# Side-chain swaps in a minibinder against a DUF7253 domain-containing protein

A lone tryptophan sits on a short helix in the binding site of the target, a DUF7253 domain-containing protein from unclassified Caudoviricetes. The site also takes in several prolines and strands bearing both nonpolar and positively charged side chains. Facing it is a helical minibinder of 93 residues.

Target sequence: MSKFSGKLGFVTTVESEEGVYLEERKEVPAKGFLRRISNRYKNSDSVNTNLRLSNEVSVIATPWMNNHLMDLRYVVWKGSKWEVQSVSIDPPRVTINLGGLYAHV

Starting binder: MTKDEVIKKLENYLDKDNNLTSLQIRYYIKSIKKYWDRKSGESGEELGPDDLTPEEIIEELEFVIEMSKKHNDMSEELIELLEEFVEVIKENQ

Co-folded model of the target and the binder:
């Protein structure tokens, strides 16, 4: 288990004018631990290609996060934005399963 | 304040709210009470691998307090109670 320090990215859609919709983004600091989880290919006979690791991040929850979890879309870590696949509430932590790179700029 | 007084005030304060932040703080209270009861011999309940240590509780509470001050999303009264909570945990490790 590795120490995690990064940011959580929250994205909302707001109606600006006359049905025009804009994205608003907020990034907040987060601390916790990173866990690698072996993927479903760990029993494969394939050489060198089927170890796929999904990352799970367990962050210390904060009041702001607790009130905005529905809008959590990405995690900023190691200079990249990683897509949030799922979120679990595990007090006192929020557990985030990461996927690939976040495609929205 | 004593550890018992701080916990009583926190529990009374949290009785007003039933949200995720309240559940989180109740978890910290439960965790440290379990640690103190076990260490004193007043409880037979075992500490498991998922139980937080006092050091972990202090670190997490200090982060929660810091972020809450930055976002102004927790009352000053609760912040002060949490600061007192951190202090009594440090004093009673």
């Amino acid at each position: 288990m590795s120490k995690f320090s990064g940011k959580l990215g929250f994205v909302t859609t707001v109606e600006s004018e006359e049905g025009v919709y804009l994205e608003e983004r907020k990034e907040v600091p987060a601390k916790g631990f990173l866990r690698r989880i072996s993927n479903r290919y760990k029993n494969s006979d394939s050489v060198n290609t089927n170890l796929r690791l999904s990352n799970e991040v367990s962050v210390i929850a904060t009041p702001w996060m607790n009130n905005h979890l529905m809008d959590l879309r990405y995690v900023v870590w190691k200079g990249s934005k990683w897509e949030v696949q799922s979120v679990s509430i595990d007090p006192p932590r929020v557990t985030i399963n990461l996927g690939g790179l976040y495609a929205h700029v | 304040m004593t550890k018992d007084e701080v916990i009583k005030k926190l529990e009374n304060y949290l009785d007003k709210d039933n949200n995720l932040t309240s559940l989180q703080i109740r978890y910290y209270i439960k965790s440290i009470k379990k640690y103190w009861d076990r260490k004193s011999g007043e409880s037979g309940e075992e500490l498991g691998p998922d139980d937080l240590t006092p050091e972990e509780i202090i670190e997490e509470l200090e982060f929660v307090i810091e972020m809450s001050k930055k976002h102004n999303d927790m009352s000053e009264e609760l912040i002060e109670l949490l600061e007192e909570f951190v202090e009594v945990i440090k004093e009673n490790q």

All structures and binding outcomes here are computed, and none has been measured. Target residues are always marked as such, and all others belong to the binder. Each mutant is built on and compared with the running best, initially the starting binder.

## T2→K and N18→P

Swapping in T2→K and N18→P is expected to leave the strength of the complex about unchanged. Both positions lie in loops, and neither makes steady contact with the target before or after, which probably explains the tolerance. Neither swap is kept.

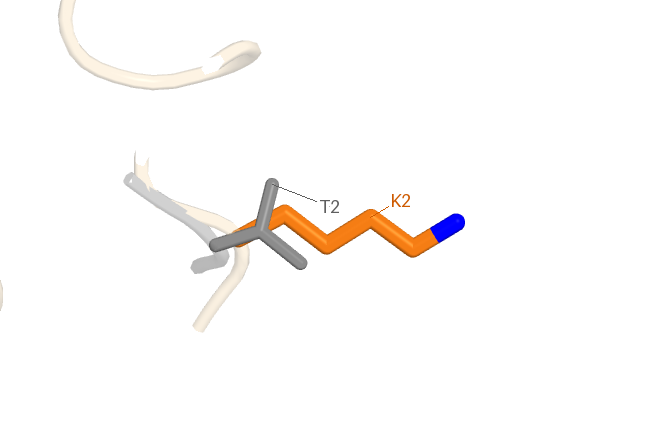
T2→K, with the old side chain gray and the new one orange; target residues, blue in close-ups, are too distant to be drawn here. The close-ups each come from a single predicted structure, whose polar contacts are dashed; the text goes by what most predictions agree on, which may be fewer bonds.

## L20→F and D73→L

When L20→F and D73→L are introduced, the predicted complex is far weaker. In the running best, L20 on helix 2 rests against target N66 and I89, while loop residue D73 touches target P63 and W64 and hydrogen-bonds to the tryptophan's backbone. A leucine side chain cannot make that bond, a plausible cause, although the mutant cannot be placed reliably on the target. Both swaps are dropped.

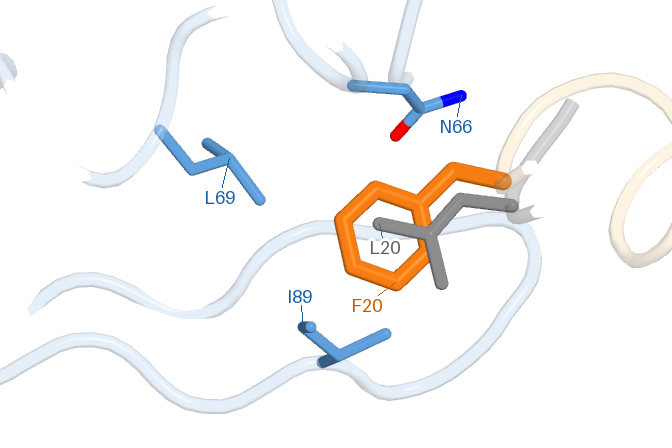
L20→F, with the mutant laid onto the earlier design's pose, beside target N66, L69 and I89.

## L20→F and E60→D

The predicted effect of L20→F and E60→D on binding, judged against the running best, is neutral. F20 keeps the leucine's partners and adds target A61, P91 and V94, while T21 loses target P63. On helix 3, D60 preserves the glutamate's contact with target I60 and its salt bridge to target R93. The pair is not kept, but the tolerance of F20 here suggests that D73→L caused the previous loss.

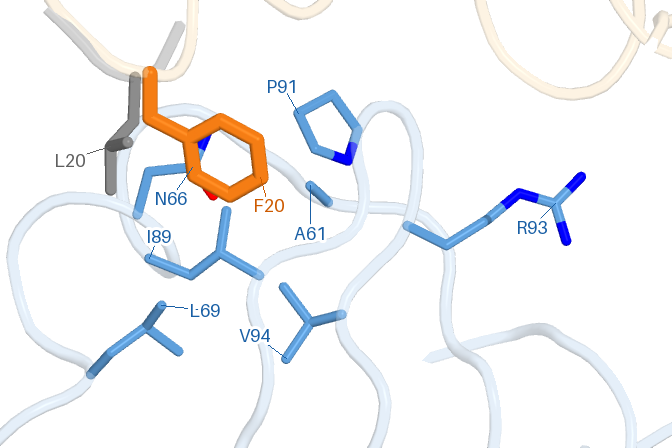
L20→F among target A61, N66, I89, P91 and V94.

## Y28→F and E60→N

Against the running best, Y28→F and E60→N are predicted to make a much poorer binder. Y28 on helix 2 originally lies against target P92, and the mutant has no trustworthy pose for comparison. Phenylalanine removes a hydroxyl, while asparagine removes the charge that pairs with target R93. The charge is the likelier loss, though neither swap is isolated. Both are discarded.

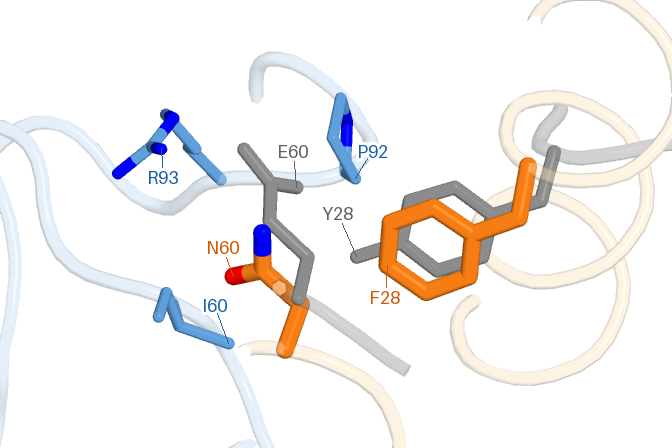
E60→N and Y28→F with target I60, P92 and R93.

## E60→I and D73→Y

What is modeled here is E60→I with D73→Y, and the pair appears to impair binding severely. No dependable arrangement of the complex emerges. Isoleucine cannot form a salt bridge with target R93, and tyrosine is probably too bulky to replace aspartate at the backbone of target W64. The running best stands.

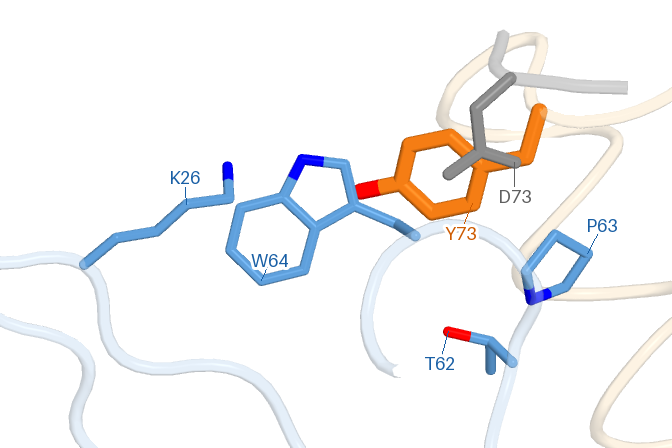
D73→Y near target K26, T62, P63 and W64.

## L23→I and M67→Q

Together, L23→I and M67→Q are expected to strengthen the complex. On helix 2, L23 has no steady partner, whereas I23 reaches target P91, which Y27 gives up. On helix 3, Q67 lies against target P29 and T62 as methionine does. F63 also gains target P29, and H71 gains a hydrogen bond to target K26.

Isoleucine's branching may suit the proline ring, and glutamine offers a polar tip with similar reach to methionine, but the credit cannot be divided. Both swaps enter the running best.

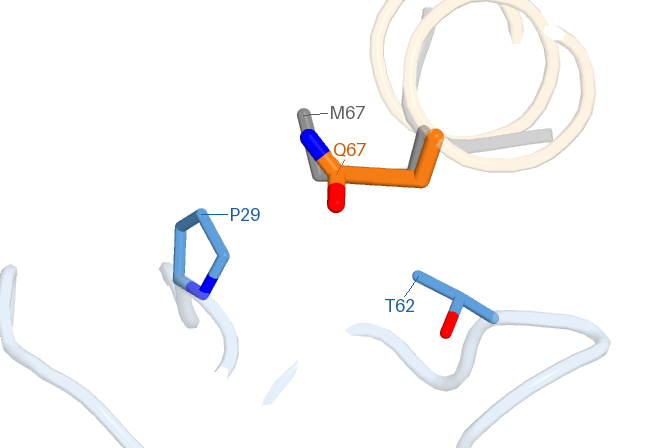
M67→Q beside target P29 and T62.

## Y27→G and E60→D

When Y27→G and E60→D are introduced, the modeled complex is about as tight as before. Glycine on helix 2 only grazes target P92, but loop residue L52 now meets that proline, perhaps making up for the missing ring. D60 holds the bridge to target R93. Elsewhere, E59 trades its salt bridge with target K31 for one with target K3, L20 loses target I89, and V64 loses target P63. This mutant is set aside.

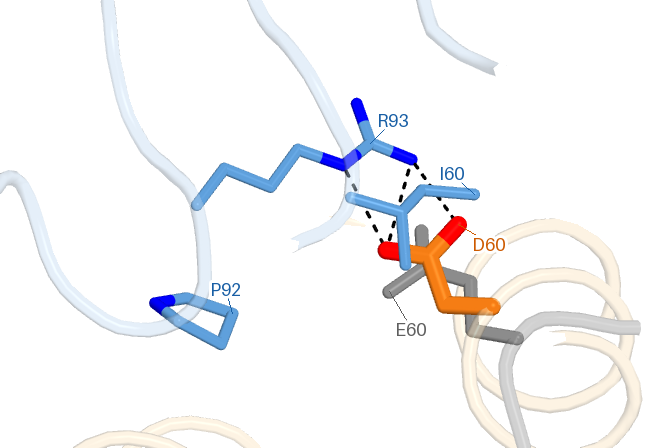
E60→D with target I60, P92 and R93.

## Q24→W and E60→Q

The computed effect of Q24→W and E60→Q is a reduction in binding. Q24 on helix 2 hydrogen-bonds to target N66 and the backbone of target A61. Tryptophan exchanges those bonds for wider packing, adding target I89, P91, R93 and V94. Q60 still touches target I60 but forms no salt bridge, and I23, E59 and H71 lose target P91, K31 and K26, respectively. The added packing seems not to repay these losses, and neither swap is kept.

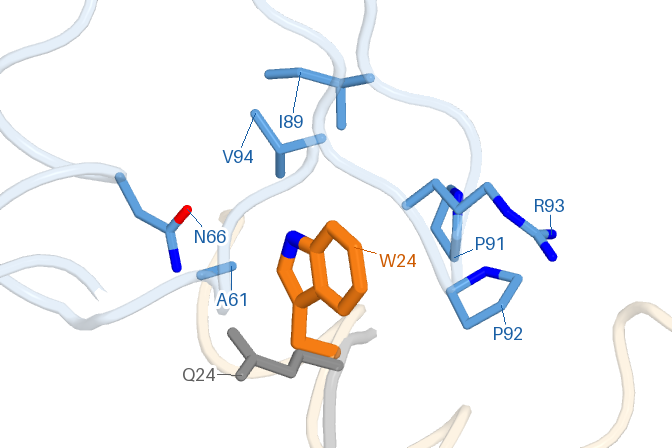
Q24→W among target A61, N66, I89, P91, P92, R93 and V94.

## Q24→M and Y27→G

Against the running best, Q24→M and Y27→G are predicted to make a better binder. M24 gives up the glutamine's hydrogen bonds and settles against target A61, P91, P92 and R93. G27 scarcely reaches the prolines, and L52 again meets target P92. The E59 bridge to target K31 and the H71 bond to target K26 disappear.

A flexible, nonpolar side chain plausibly suits this alanine and proline surface. Since Y27→G is neutral alongside E60→D, methionine is the likelier contributor, though it may depend on the glycine. Both swaps are carried forward.

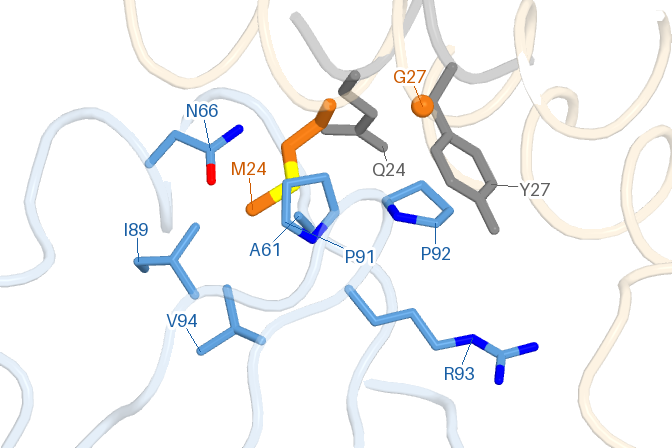
Q24→M and Y27→G with target A61, N66, P91, P92 and R93.

## K16→R and D17→N

Modeled in this case are K16→R and D17→N, which appear to leave binding unaffected. Position 16 on helix 1 and position 17 in the following loop have no lasting target contact in either design, so even removing a charge seems to matter little. Neither swap is retained.

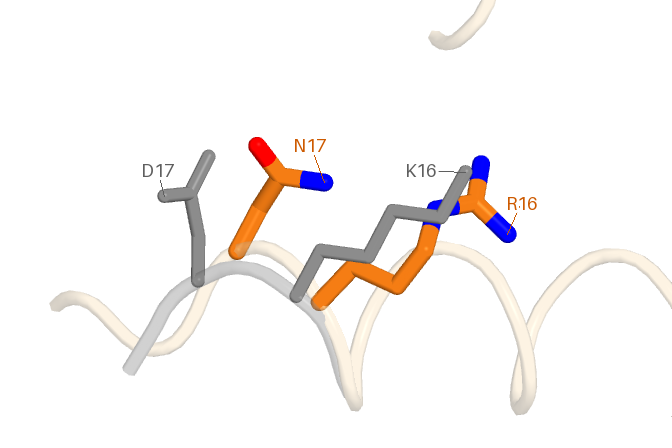
K16→R and D17→N, with no target residue near enough to draw.

## E60→D and F63→L

The pair E60→D and F63→L is expected to weaken the complex greatly. F63 on helix 3 spans target P29, A30, K31, I60 and T62, whereas leucine reaches only target I60. Farther along the helix, S68 loses target P63 and H71 loses target W64. Because D60 keeps its bridge and is tolerated in other mutants, the missing aromatic ring is the probable cause. The pair is rejected.

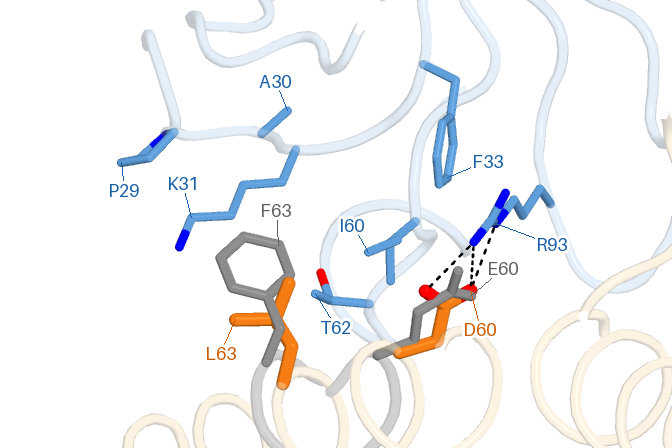
F63→L and E60→D with target P29, A30, K31, I60, T62 and R93.

## D50→N and E60→D

With D50→N and E60→D introduced, predicted binding is essentially no different. Loop residue D50 has no steady partner, and N50 merely brushes target R35, P91 and P92. D60 maintains the salt bridge to target R93, which L52 now also touches. The running best stays.

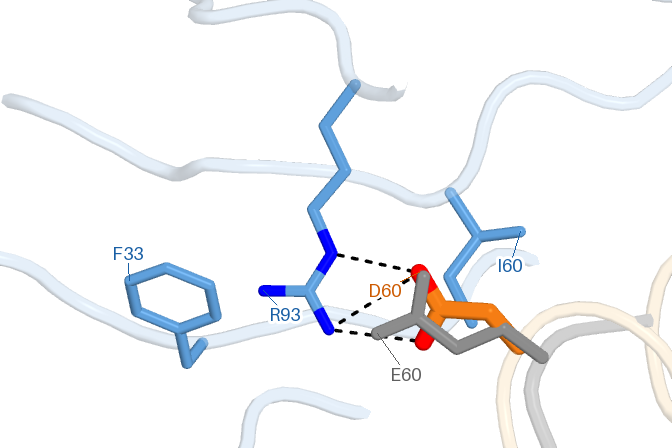
E60→D beside target F33, I60 and R93.

## F63→V and Q67→I

The predicted effect of F63→V and Q67→I is a large reduction in binding. Of the phenylalanine's partners, V63 retains only target I60, while I67 keeps target T62 but loses target P29. Short, branched side chains apparently cannot cover this patch, and they also favor helices less. Either swap may contribute, though the result echoes the mutant containing F63→L. Both are dropped.

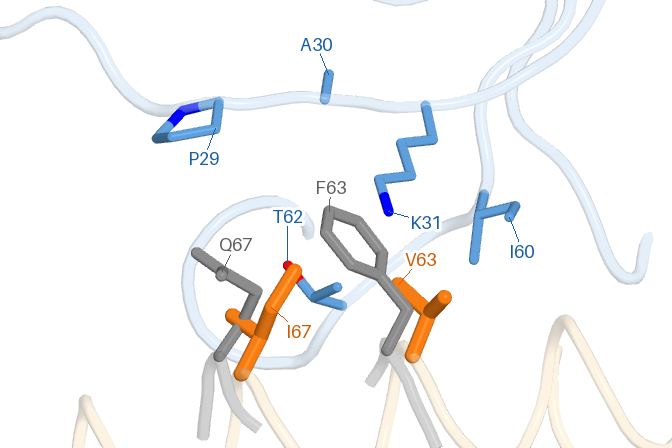
F63→V and Q67→I facing target P29, A30, K31, I60 and T62.

## N18→P and E60→D

Against the running best, N18→P and E60→D are predicted to give an equivalent binder. Loop position 18 again makes no steady contact as either residue, and D60 reproduces the glutamate's interactions with target I60 and R93. Neither swap is adopted.

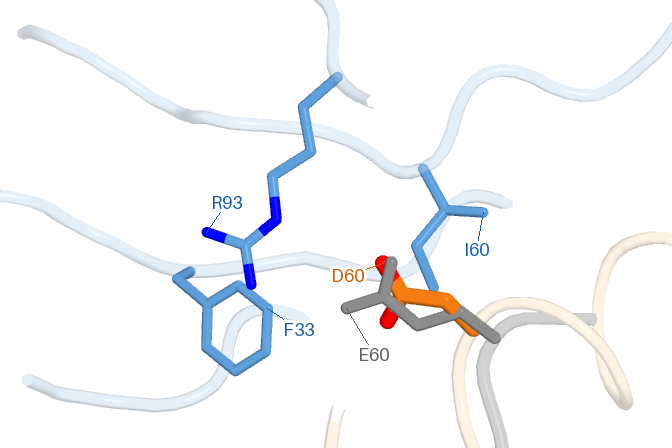
E60→D with target F33, I60 and R93.

## E60→S and D73→E

Here the model carries E60→S and D73→E, which appear to impair binding sharply. S60 touches target I60 but loses the bridge to target R93. E73 stays against target P63 and W64, yet the backbone hydrogen bond is gone, suggesting that this bond depends on side-chain length. Either loss could explain the result, and both swaps are discarded.

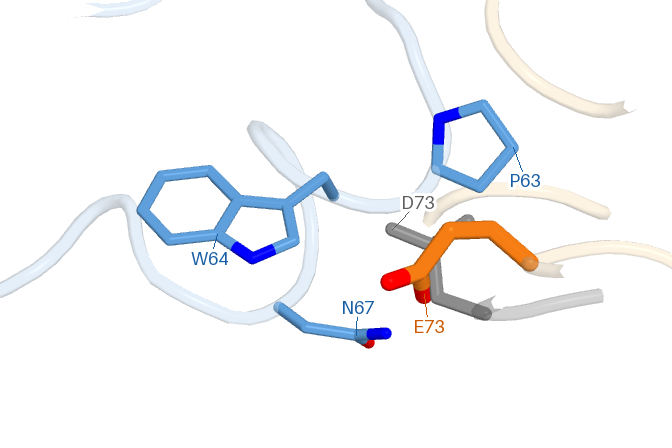
D73→E beside target P63, W64 and N67.

## E60→D and V64→I

The swaps E60→D and V64→I are expected to leave the complex about as strong as before. On helix 3, V64 touches target P63, whereas I64 touches target I60 instead. With the bridge to target R93 intact, this looks like an even exchange of nonpolar contacts. The running best is unchanged.

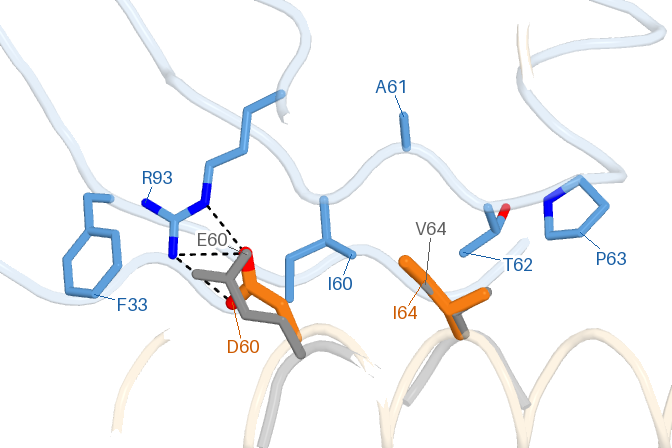
E60→D and V64→I with target I60, T62, P63 and R93.

## M24→G and V64→W

When M24→G and V64→W are introduced, the computed complex is weaker. Glycine gives up the methionine's packing and only skims target P91 and P92. The binder's new W64 keeps target P63 and adds target I60, T62 and P92. However, T21 loses its hydrogen bond to target N66, L52 loses target P92, and F63 loses target T62. A gap at position 24, crowding at position 64, or both may be responsible. Neither swap is kept.

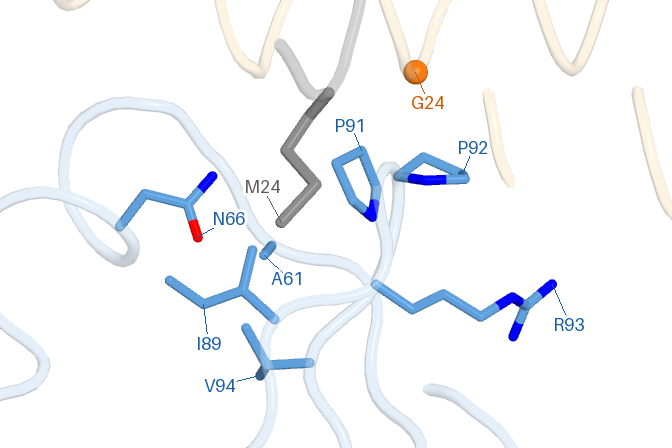
M24→G among target A61, N66, P91, P92 and R93.

## T21→Q and E60→D

Judged against the running best, the modeled effect of T21→Q and E60→D on binding is neutral. T21 on helix 2 hydrogen-bonds to target N66, while Q21 makes only glancing contact with target P63 and N66. D60 keeps its bridge, and M24 gains target I89. The hydrogen bond seems dispensable or compensated, and the mutant is set aside.

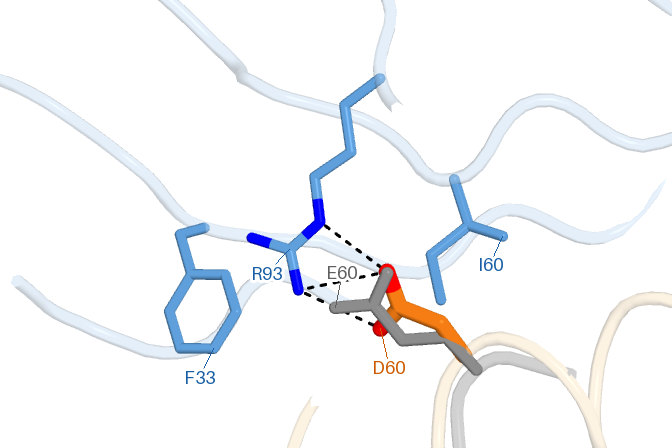
E60→D near target F33, I60 and R93.

## E60→D and Q67→M

Against the running best, E60→D and Q67→M are predicted to leave the binder much the same. D60 still pairs with target R93, and the restored methionine touches target P29 and T62 as glutamine does. This hints that the earlier gain owes more to L23→I, although that swap is never tested alone. Neither change is adopted.

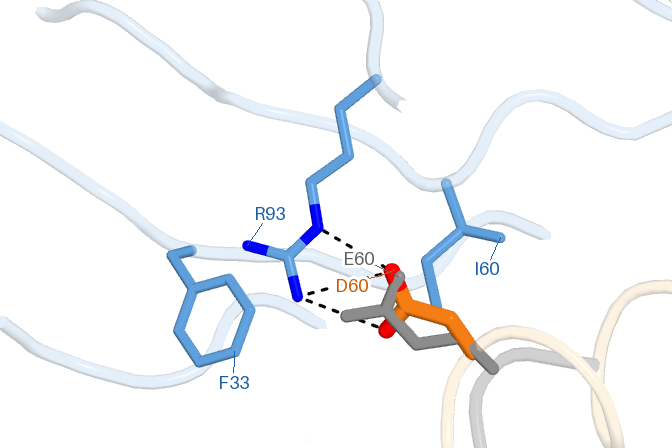
E60→D alongside target F33, I60 and R93.

## The design with L23→I, Q24→M, Y27→G and M67→Q

The best design overall carries these four swaps. It is predicted to bind better than the starting binder, and its interface is modeled with confidence.

Final binder: MTKDEVIKKLENYLDKDNNLTSIMIRGYIKSIKKYWDRKSGESGEELGPDDLTPEEIIEELEFVIEQSKKHNDMSEELIELLEEFVEVIKENQ

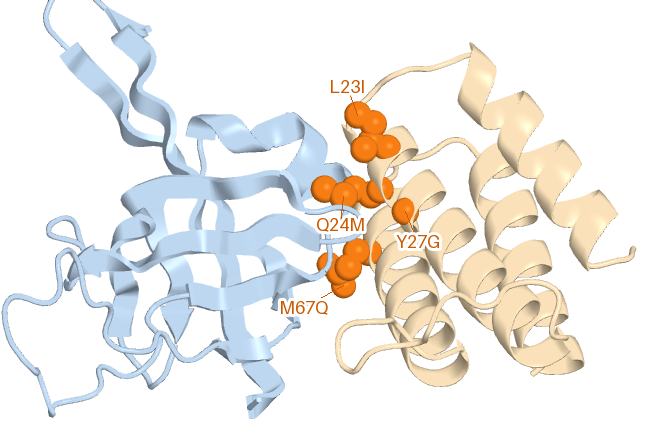
The whole final complex, with the target pale blue, the binder pale orange and the side chains that differ from the start as orange spheres.

The predictions favor nonpolar packing over the target's prolines, supported by well-placed acids. On helix 2, they favor isoleucine at 23 against target P91 and methionine at 24 against target A61, P91, P92 and R93, in a design with glycine at 27. On helix 3, they favor phenylalanine at 63, whose ring reaches from target P29 to target T62, and either glutamate or aspartate at 60 to pair with target R93. At 73, they favor aspartate, which hydrogen-bonds to the backbone of target W64.

There is room for leucine or phenylalanine at 20, valine or isoleucine at 64, and glutamine or methionine at 67, while swaps away from the interface bring no predicted gain. Because all swaps come in pairs, these individual preferences remain inferences. Even so, every mutant that neutralizes position 60, shrinks F63 or replaces D73 is predicted to bind worse, as is each that puts tryptophan at 24 or 64 despite its wider contacts, so these are the changes to avoid.